# Reading the RelE Interface: How a Nanobody Meets a Toxin

One arginine gives this site its character. It sits on a helix of {the toxin} RelE, a bacterial protein that cuts messenger RNA on the ribosome, and it holds a long, positively charged side chain out toward any partner. A binder can answer the charge, lie along the side chain, or do both. The structures and binding effects described here are plausible, but all are computed and none is measured.

Target, toxin RelE: MSDAPTDSPAPYRVEVASPARRDLQRLPSRIVHAVIEFISGPLAGNPHRLSKPLRNDLAGLHSARRGDYRVLLRIDDPNHTIVVVRIDHRAHAYRT

Starting nanobody: QVQLQESGGGLVQAGGSLRLSCTVSGRISDNSSMGWFRQAAGKGREFVAAMAWGIDYTYHTDSVKGRFTISKDSAKNTMYLQMNSLKPEDTAVYYCAHNDNLIRLLSQSSYKNWGQGTQVTVSS

A model of the two together, with the target as the first chain:
Amino acid sequence: MSDAPTDSPAPYRVEVASPARRDLQRLPSRIVHAVIEFISGPLAGNPHRLSKPLRNDLAGLHSARRGDYRVLLRIDDPNHTIVVVRIDHRAHAYRT
Amino acid sequence: QVQLQESGGGLVQAGGSLRLSCTVSGRISDNSSMGWFRQAAGKGREFVAAMAWGIDYTYHTDSVKGRFTISKDSAKNTMYLQMNSLKPEDTAVYYCAHNDNLIRLLSQSSYKNWGQGTQVTVSS
Repeated sequence: MSDAPTDSPAPYRVEVASPARRDLQRLPSRIVHAVIEFISGPLAGNPHRLSKPLRNDLAGLHSARRGDYRVLLRIDDPNHTIVVVRIDHRAHAYRT
Repeated sequence: QVQLQESGGGLVQAGGSLRLSCTVSGRISDNSSMGWFRQAAGKGREFVAAMAWGIDYTYHTDSVKGRFTISKDSAKNTMYLQMNSLKPEDTAVYYCAHNDNLIRLLSQSSYKNWGQGTQVTVSS
């Protein structure tokens, strides 16, 4: 309580796993810019509000949508970190 | 852990060009980013350009977009800033910096390793 000088929580640290880094390399530059802004800003600020937990084969992951793309992430609350594991175009995320 | 050294600064007339180099000792992770910043006399340090190291993504601030181009040569462990159509307002000490967080490439406070700077002076 006395260790928190503000009411706003600090944004989560962001790690990008190798598959997500490869996903970013394949996206058009304007999409990469939008994804970077979303992940580093709103999503890192409140990953639990801006993502939904996934089920079944993807249990333990969360999905956050922005426009035509989707960010798959793991939220590691003890370490105050999100790990981005995939970034997919929405139309193809579950078919390939 | 990485150490950075800028070179290529100097005196140039308005309209001229310079290419800055930032040579990096140590390992640059594909999950990191590099940036160029500048500080004019009496002003705070400001962002100029940045690149993600492990993907093909670069960003330039509006005041330099179209005139400055960030690039790299991974084999030489070197980042560049090609500066064209220079203006007196571009006069500053230019710094390269390293950030071990690819996604935070646009955040000055995330850059933890800095070079000593190289002076660029653009005369009218």

Residues are numbered sequentially along each chain shown, not by an antibody scheme.

## The starting interface

The arginine is the target's Arg21, and the binder's Asp30, in CDR1, forms a salt bridge with it. In CDR2, Ile55 rests on the target's Arg21 and Leu24, while Tyr57 lies against the target's Val32, His33 and Ile36 and hydrogen-bonds to His33. In CDR3, Ile103 fills a nonpolar patch around the target's Val14, Val16, Ile36 and Ile39. This design is the first parent.

## CDR2 against the helices

The first variant puts histidine in place of Ile55 and phenylalanine in place of Tyr57. Predicted binding is much weaker, and the parent stays. The model no longer settles on a dependable placement, so the new contacts cannot be read. In the parent, Ile55 covers the target's Arg21 and Leu24, and Tyr57 hydrogen-bonds to the target's His33. Phenylalanine has no hydroxyl to keep that bond, which probably contributes.

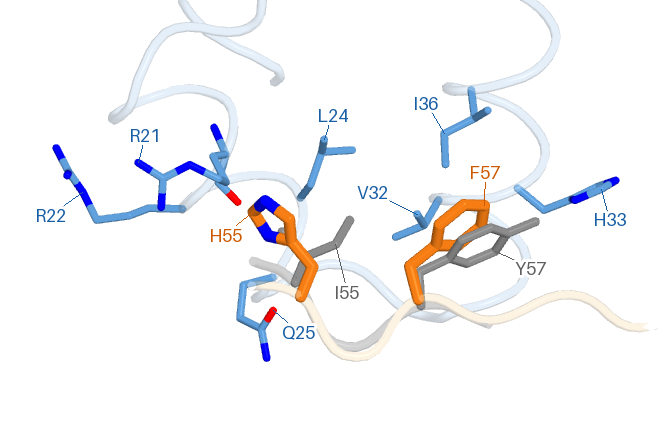
Histidine in place of Ile55 and phenylalanine in place of Tyr57, laid onto the earlier design's pose near the target's Arg21, Leu24, His33 and Ile36, with old side chains gray, new ones orange and target residues blue. Here and below, any dashes link polar atoms that lie close in one sampled model; the description keeps to bonds found in a majority of the models.

The next variant combines proline in place of Gly54 with phenylalanine in place of Tyr57. It is predicted to be severely harmful, so the parent is kept. Gly54 only grazes the target's Arg21 and Gln25, but proline is far more rigid than glycine and may disturb the loop. The hydroxyl of Tyr57 is lost again, and the placement is again uncertain. Neither edit can be blamed alone.

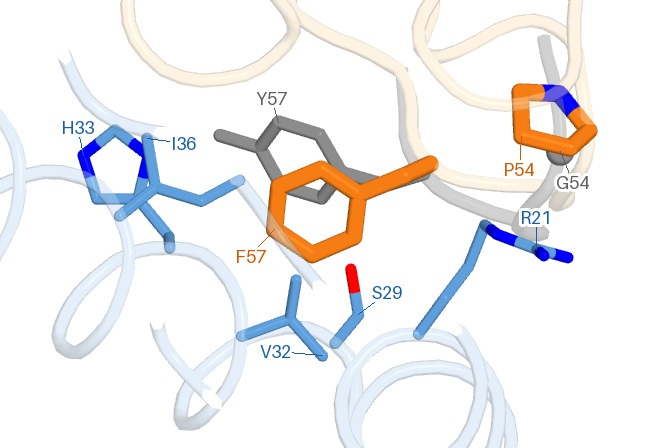
Proline in place of Gly54 and phenylalanine in place of Tyr57, laid onto the earlier design's pose near the target's Arg21, Val32, His33 and Ile36.

## CDR3 and the Arg21 corner

Attention moves to CDR3, with isoleucine in place of Leu105 and glutamate in place of Ser109. The pair is predicted to diminish binding, and the parent stands. Leu105 rests on the target's Ile36, whereas Ser109 has no lasting contact with the target. Isoleucine is as nonpolar as leucine and the variant's pose is unreliable, so the contacts do not explain the loss.

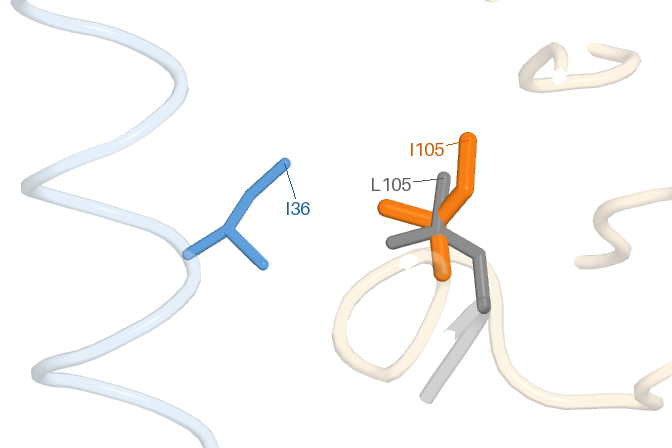
Isoleucine in place of Leu105 near the target's Ile36.

Another variant carries asparagine in place of Asp30 and leucine in place of Gly54. Predicted binding is essentially unchanged, and the parent is retained. Asn30 loses the salt bridge to the target's Arg21, but Leu54 now lies on that same arginine. The whole pose shifts: Asn31 gains a hydrogen bond to the target's Val14 backbone, while Ile103 lets go of the target's Val14 and Ile36. Gains and losses seem to offset each other.

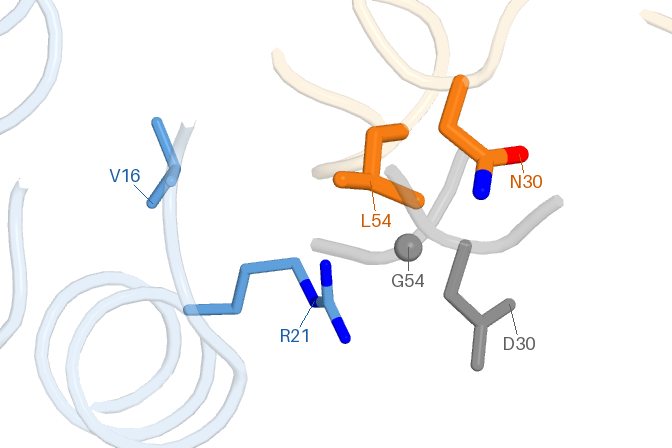
Asparagine in place of Asp30 and leucine in place of Gly54 near the target's Val16 and Arg21.

Glutamate in place of Asp30 comes next, with serine in place of Asp56. The edits are predicted to be harmless, and the parent does not change. Glu30 keeps the negative charge and the salt bridge to the target's Arg21. Residue 56 bonds to the target's Gln25 through its own backbone, which likely explains why a new side chain there matters little.

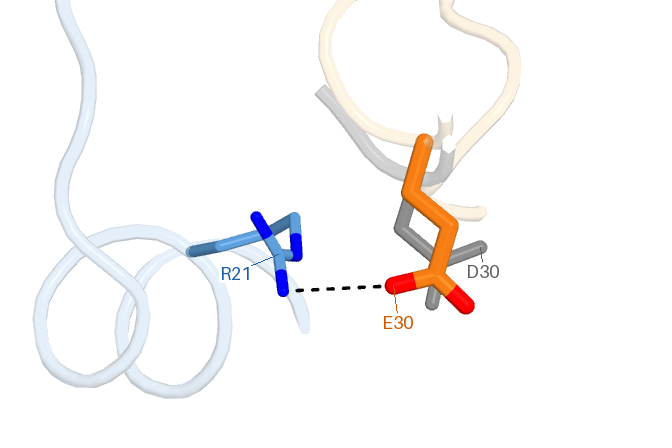
Glutamate in place of Asp30 near the target's Arg21.

A further variant has tyrosine in place of Asp30 and isoleucine in place of Leu105. Binding is predicted to stay about level, so the parent remains. Tyr30 replaces the salt bridge with a hydrogen bond to the target's Arg21 and lies along its side chain. In a shifted pose, Ile105 has no lasting contact, and Ile103 again leaves the target's Val14 and Ile36. The new hold on Arg21 may compensate.

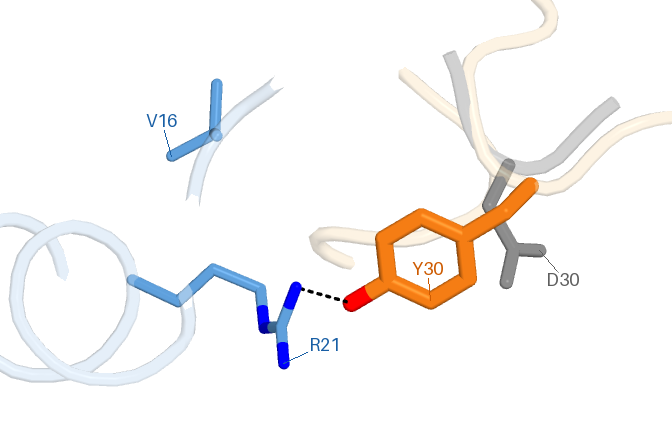
Tyrosine in place of Asp30 near the target's Val16 and Arg21, with the old binder laid onto the new pose.

The same corner is then tested with leucine in place of Asp30 and lysine in place of Ile55. A large predicted loss follows, and the parent stays. Together the edits remove a negative charge and add a positive one beside the target's Arg21, so repulsion is a likely cause. No trustworthy pose emerges to confirm it.

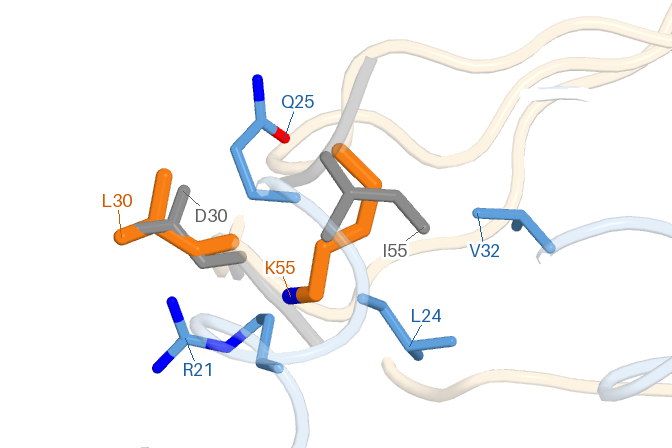
Leucine in place of Asp30 and lysine in place of Ile55, laid onto the earlier design's pose near the target's Arg21, Leu24, Gln25 and Val32.

Tryptophan in place of Asn31 is paired with methionine in place of Asn101. Predicted binding is weaker, and the parent holds its place. Asn31 merely brushes the target's Val16 and Arg21, but the side chain of Asn101 hydrogen-bonds to the target's Val14 backbone. Methionine lacks the amide for that bond, a probable part of the cost. The bulk of tryptophan may also matter, though the uncertain pose cannot say.

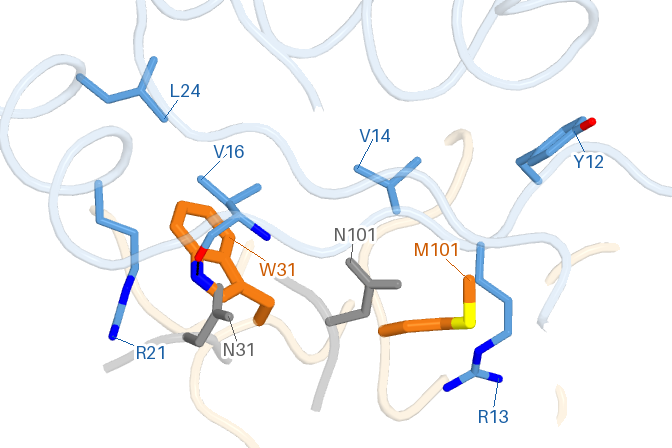
Tryptophan in place of Asn31 and methionine in place of Asn101 near the target's Val14, Val16, Arg21 and Leu24.

## The CDR3 loop

Here phenylalanine stands in place of Leu102 and isoleucine in place of Leu105. The pair is predicted to boost binding, and this variant becomes the new parent. Leu102 only skims the target's Arg21 and Leu24; Phe102 lies firmly against both and reaches the target's Val16. Ile105 touches the target's Ile36 more lightly than leucine did. The larger nonpolar surface of phenylalanine is the likelier source of the gain.

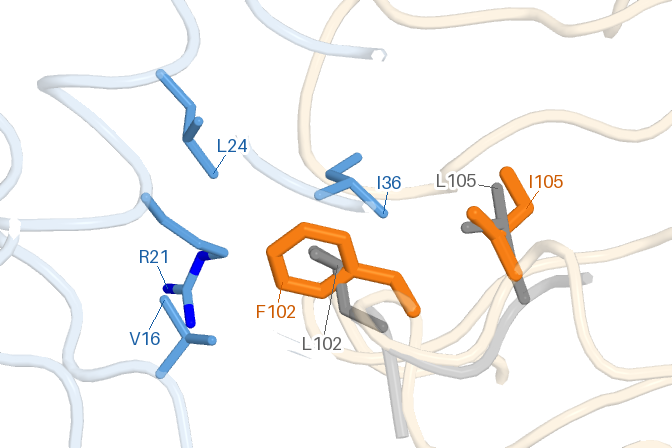
Phenylalanine in place of Leu102 and isoleucine in place of Leu105 near the target's Val16, Arg21, Leu24 and Ile36.

On this parent, glutamate replaces Asp30 and tyrosine takes the place of Arg104. The predicted gain is large, and both edits are carried forward. Arg104 has only a faint contact with the target's Ser40, whereas Tyr104 lies on the target's Val14 and Ser40 and hydrogen-bonds to the Val14 backbone. Glu30 touches the target's Arg21 less than Asp30 did. The contacts therefore point toward Tyr104, without isolating it.

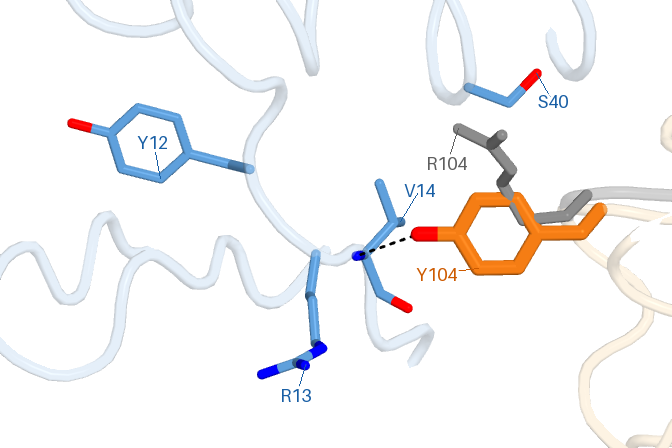
Tyrosine in place of Arg104 near the target's Tyr12, Arg13, Val14 and Ser40.

The next variant sets leucine in place of Phe102 and arginine in place of Tyr104. It is predicted to be badly harmful, and the parent is unchanged. Leu102 loses its hold on the target's Val16, Arg21 and Leu24. Arg104 does find partners, lying on the target's Pro11 and Ser40 and hydrogen-bonding to the backbones of Tyr12 and Ser40. Those bonds apparently do not repay the lost aromatic surface.

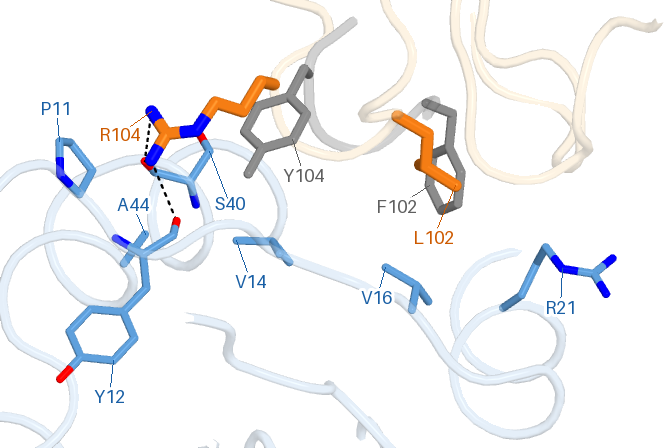
Leucine in place of Phe102 and arginine in place of Tyr104 near the target's Pro11, Tyr12, Val16, Arg21 and Ser40.

Three edits arrive together: glutamine in place of Tyr57, proline in place of Thr58 and methionine in place of Asn101. Predicted binding falls sharply, leaving the parent in place. Glutamine has no aromatic ring to cover the target's Val32, His33 and Ile36, and methionine again cannot replace the amide of Asn101. Thr58 has no lasting target contact. With no firm pose, the shares of the loss stay unknown.

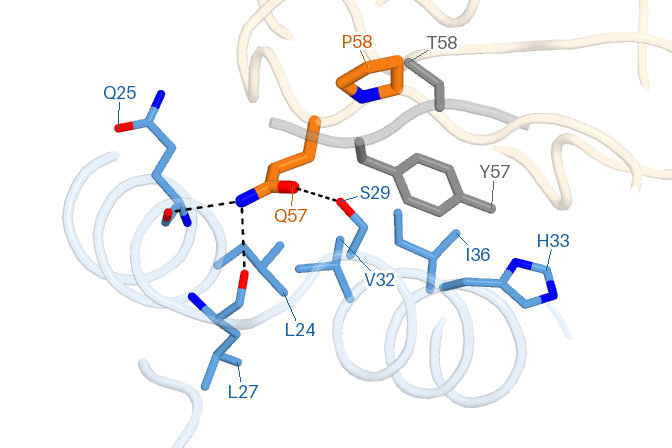
Glutamine in place of Tyr57 and proline in place of Thr58 near the target's Leu24, Val32, His33 and Ile36.

Leucine in place of Phe102 and arginine in place of Tyr104 now return with glutamate in place of Gln108. Another large loss is predicted, and the parent stays. Gln108 makes no steady contact with the target, and the first two edits already bring a loss of this size without it. Glutamate's own effect is thus unresolved, as is the pose.

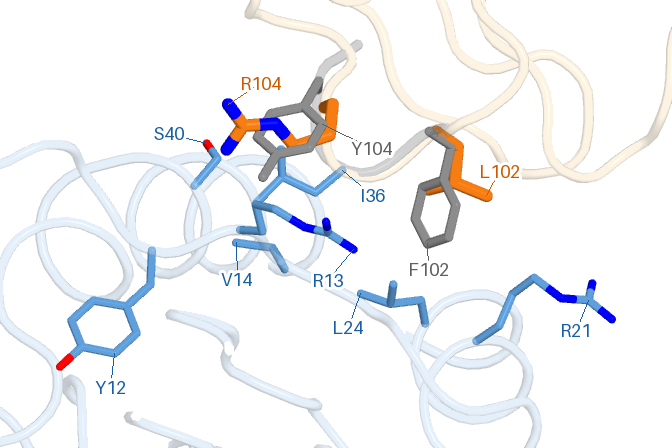
Leucine in place of Phe102 and arginine in place of Tyr104 near the target's Val14, Arg21, Leu24 and Ser40.

Histidine in place of Phe102 is joined by methionine in place of Leu106. The pair is predicted to diminish binding greatly, so the parent persists. Histidine is smaller and more polar than phenylalanine, a poorer match, it seems, for the target's Val16 and Leu24. Leu106 makes only light contact with the target's His33 and Glu37, and the model gives no reliable view of its replacement.

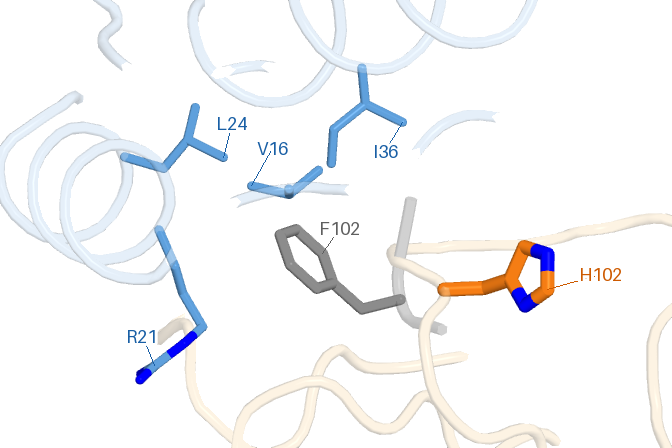
Histidine in place of Phe102, laid onto the earlier design's pose near the target's Val16, Arg21, Leu24 and Ile36.

## CDR2 again, and the end of CDR3

Valine in place of Ile55 and histidine in place of Tyr57 bring a predicted loss, and the parent is kept. The smaller Val55 still covers the target's Leu24 and Gln25 but no longer reaches Arg21. His57 rests on the target's Ser29 and Val32, giving up His33, its hydrogen bond, and Ile36. Both changes shrink the contact, which plausibly accounts for the result.

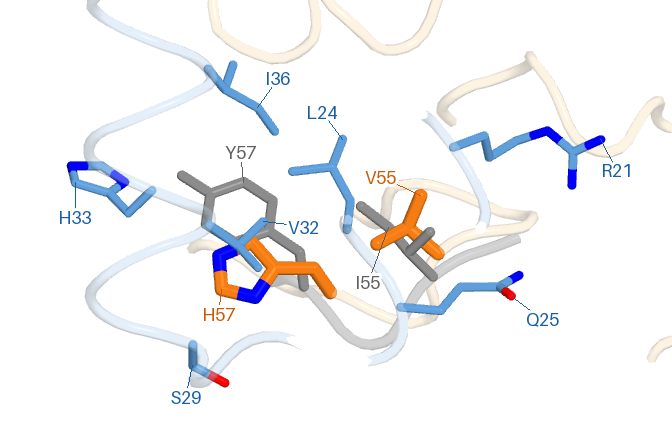
Valine in place of Ile55 and histidine in place of Tyr57 near the target's Arg21, Leu24, Val32, His33 and Ile36.

Another trio places leucine in place of Met34, lysine in place of Ser107 and phenylalanine in place of Tyr111. It is predicted to be helpful, and the variant becomes the parent. Lys107 lies against the target's Ser40, where serine had no steady contact. Residues 34 and 111 have none before or after. Elsewhere, Glu30 settles on the target's Arg21, and Leu106 on the target's His33 and Ile36. The new lysine contact may help, but the trio is not separated.

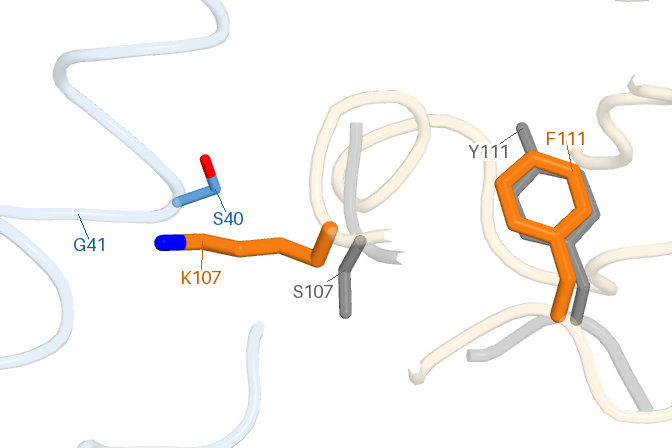
Lysine in place of Ser107 and phenylalanine in place of Tyr111 near the target's Ser40 and Gly41.

## The best design

This last parent is the best design overall, with a large predicted gain over the starting nanobody.

Best design: QVQLQESGGGLVQAGGSLRLSCTVSGRISENSSLGWFRQAAGKGREFVAAMAWGIDYTYHTDSVKGRFTISKDSAKNTMYLQMNSLKPEDTAVYYCAHNDNFIYILKQSSFKNWGQGTQVTVSS

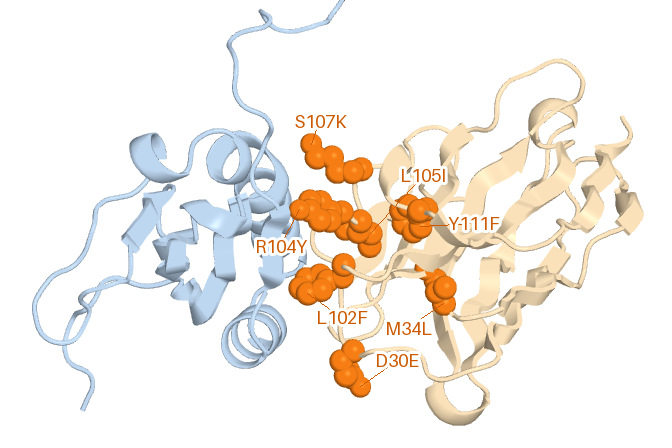
The whole final complex, with the target pale blue, the binder pale orange and the side chains that differ from the start shown as orange spheres.

## What this target wants from a binder

The predictions favor a nonpolar, partly aromatic surface with a few well-placed polar groups. In CDR2, they favor isoleucine at 55, over the target's Arg21 and Leu24, and tyrosine at 57, which offers the target's His33 both a ring and a hydrogen bond. Every replacement tried at either position accompanies a predicted loss, though always alongside another edit.

In CDR3, the best design has phenylalanine at 102 against the target's Val16, Arg21 and Leu24, and tyrosine at 104 by Val14 and Ser40. Reversing both is costly, but neither is tested alone. Asparagine at 101 suits the target's Val14 backbone, and methionine there appears only in losing combinations. Ile103, never edited, keeps its place in the nonpolar patch. Position 105 seems to accept leucine or isoleucine, depending on its companions.

Position 30 is more forgiving. Aspartate, glutamate, asparagine and tyrosine all appear without a predicted loss, and glutamate forms a salt bridge with the target's Arg21 in the best design. Lysine at 107 is promising but unproven by itself.

The predictions advise against adding positive charge at 55, beside the target's Arg21, trimming the side chains at 55 and 57, or making 102 smaller or more polar. Proline at 54 or 58 also looks risky, although other edits share the blame.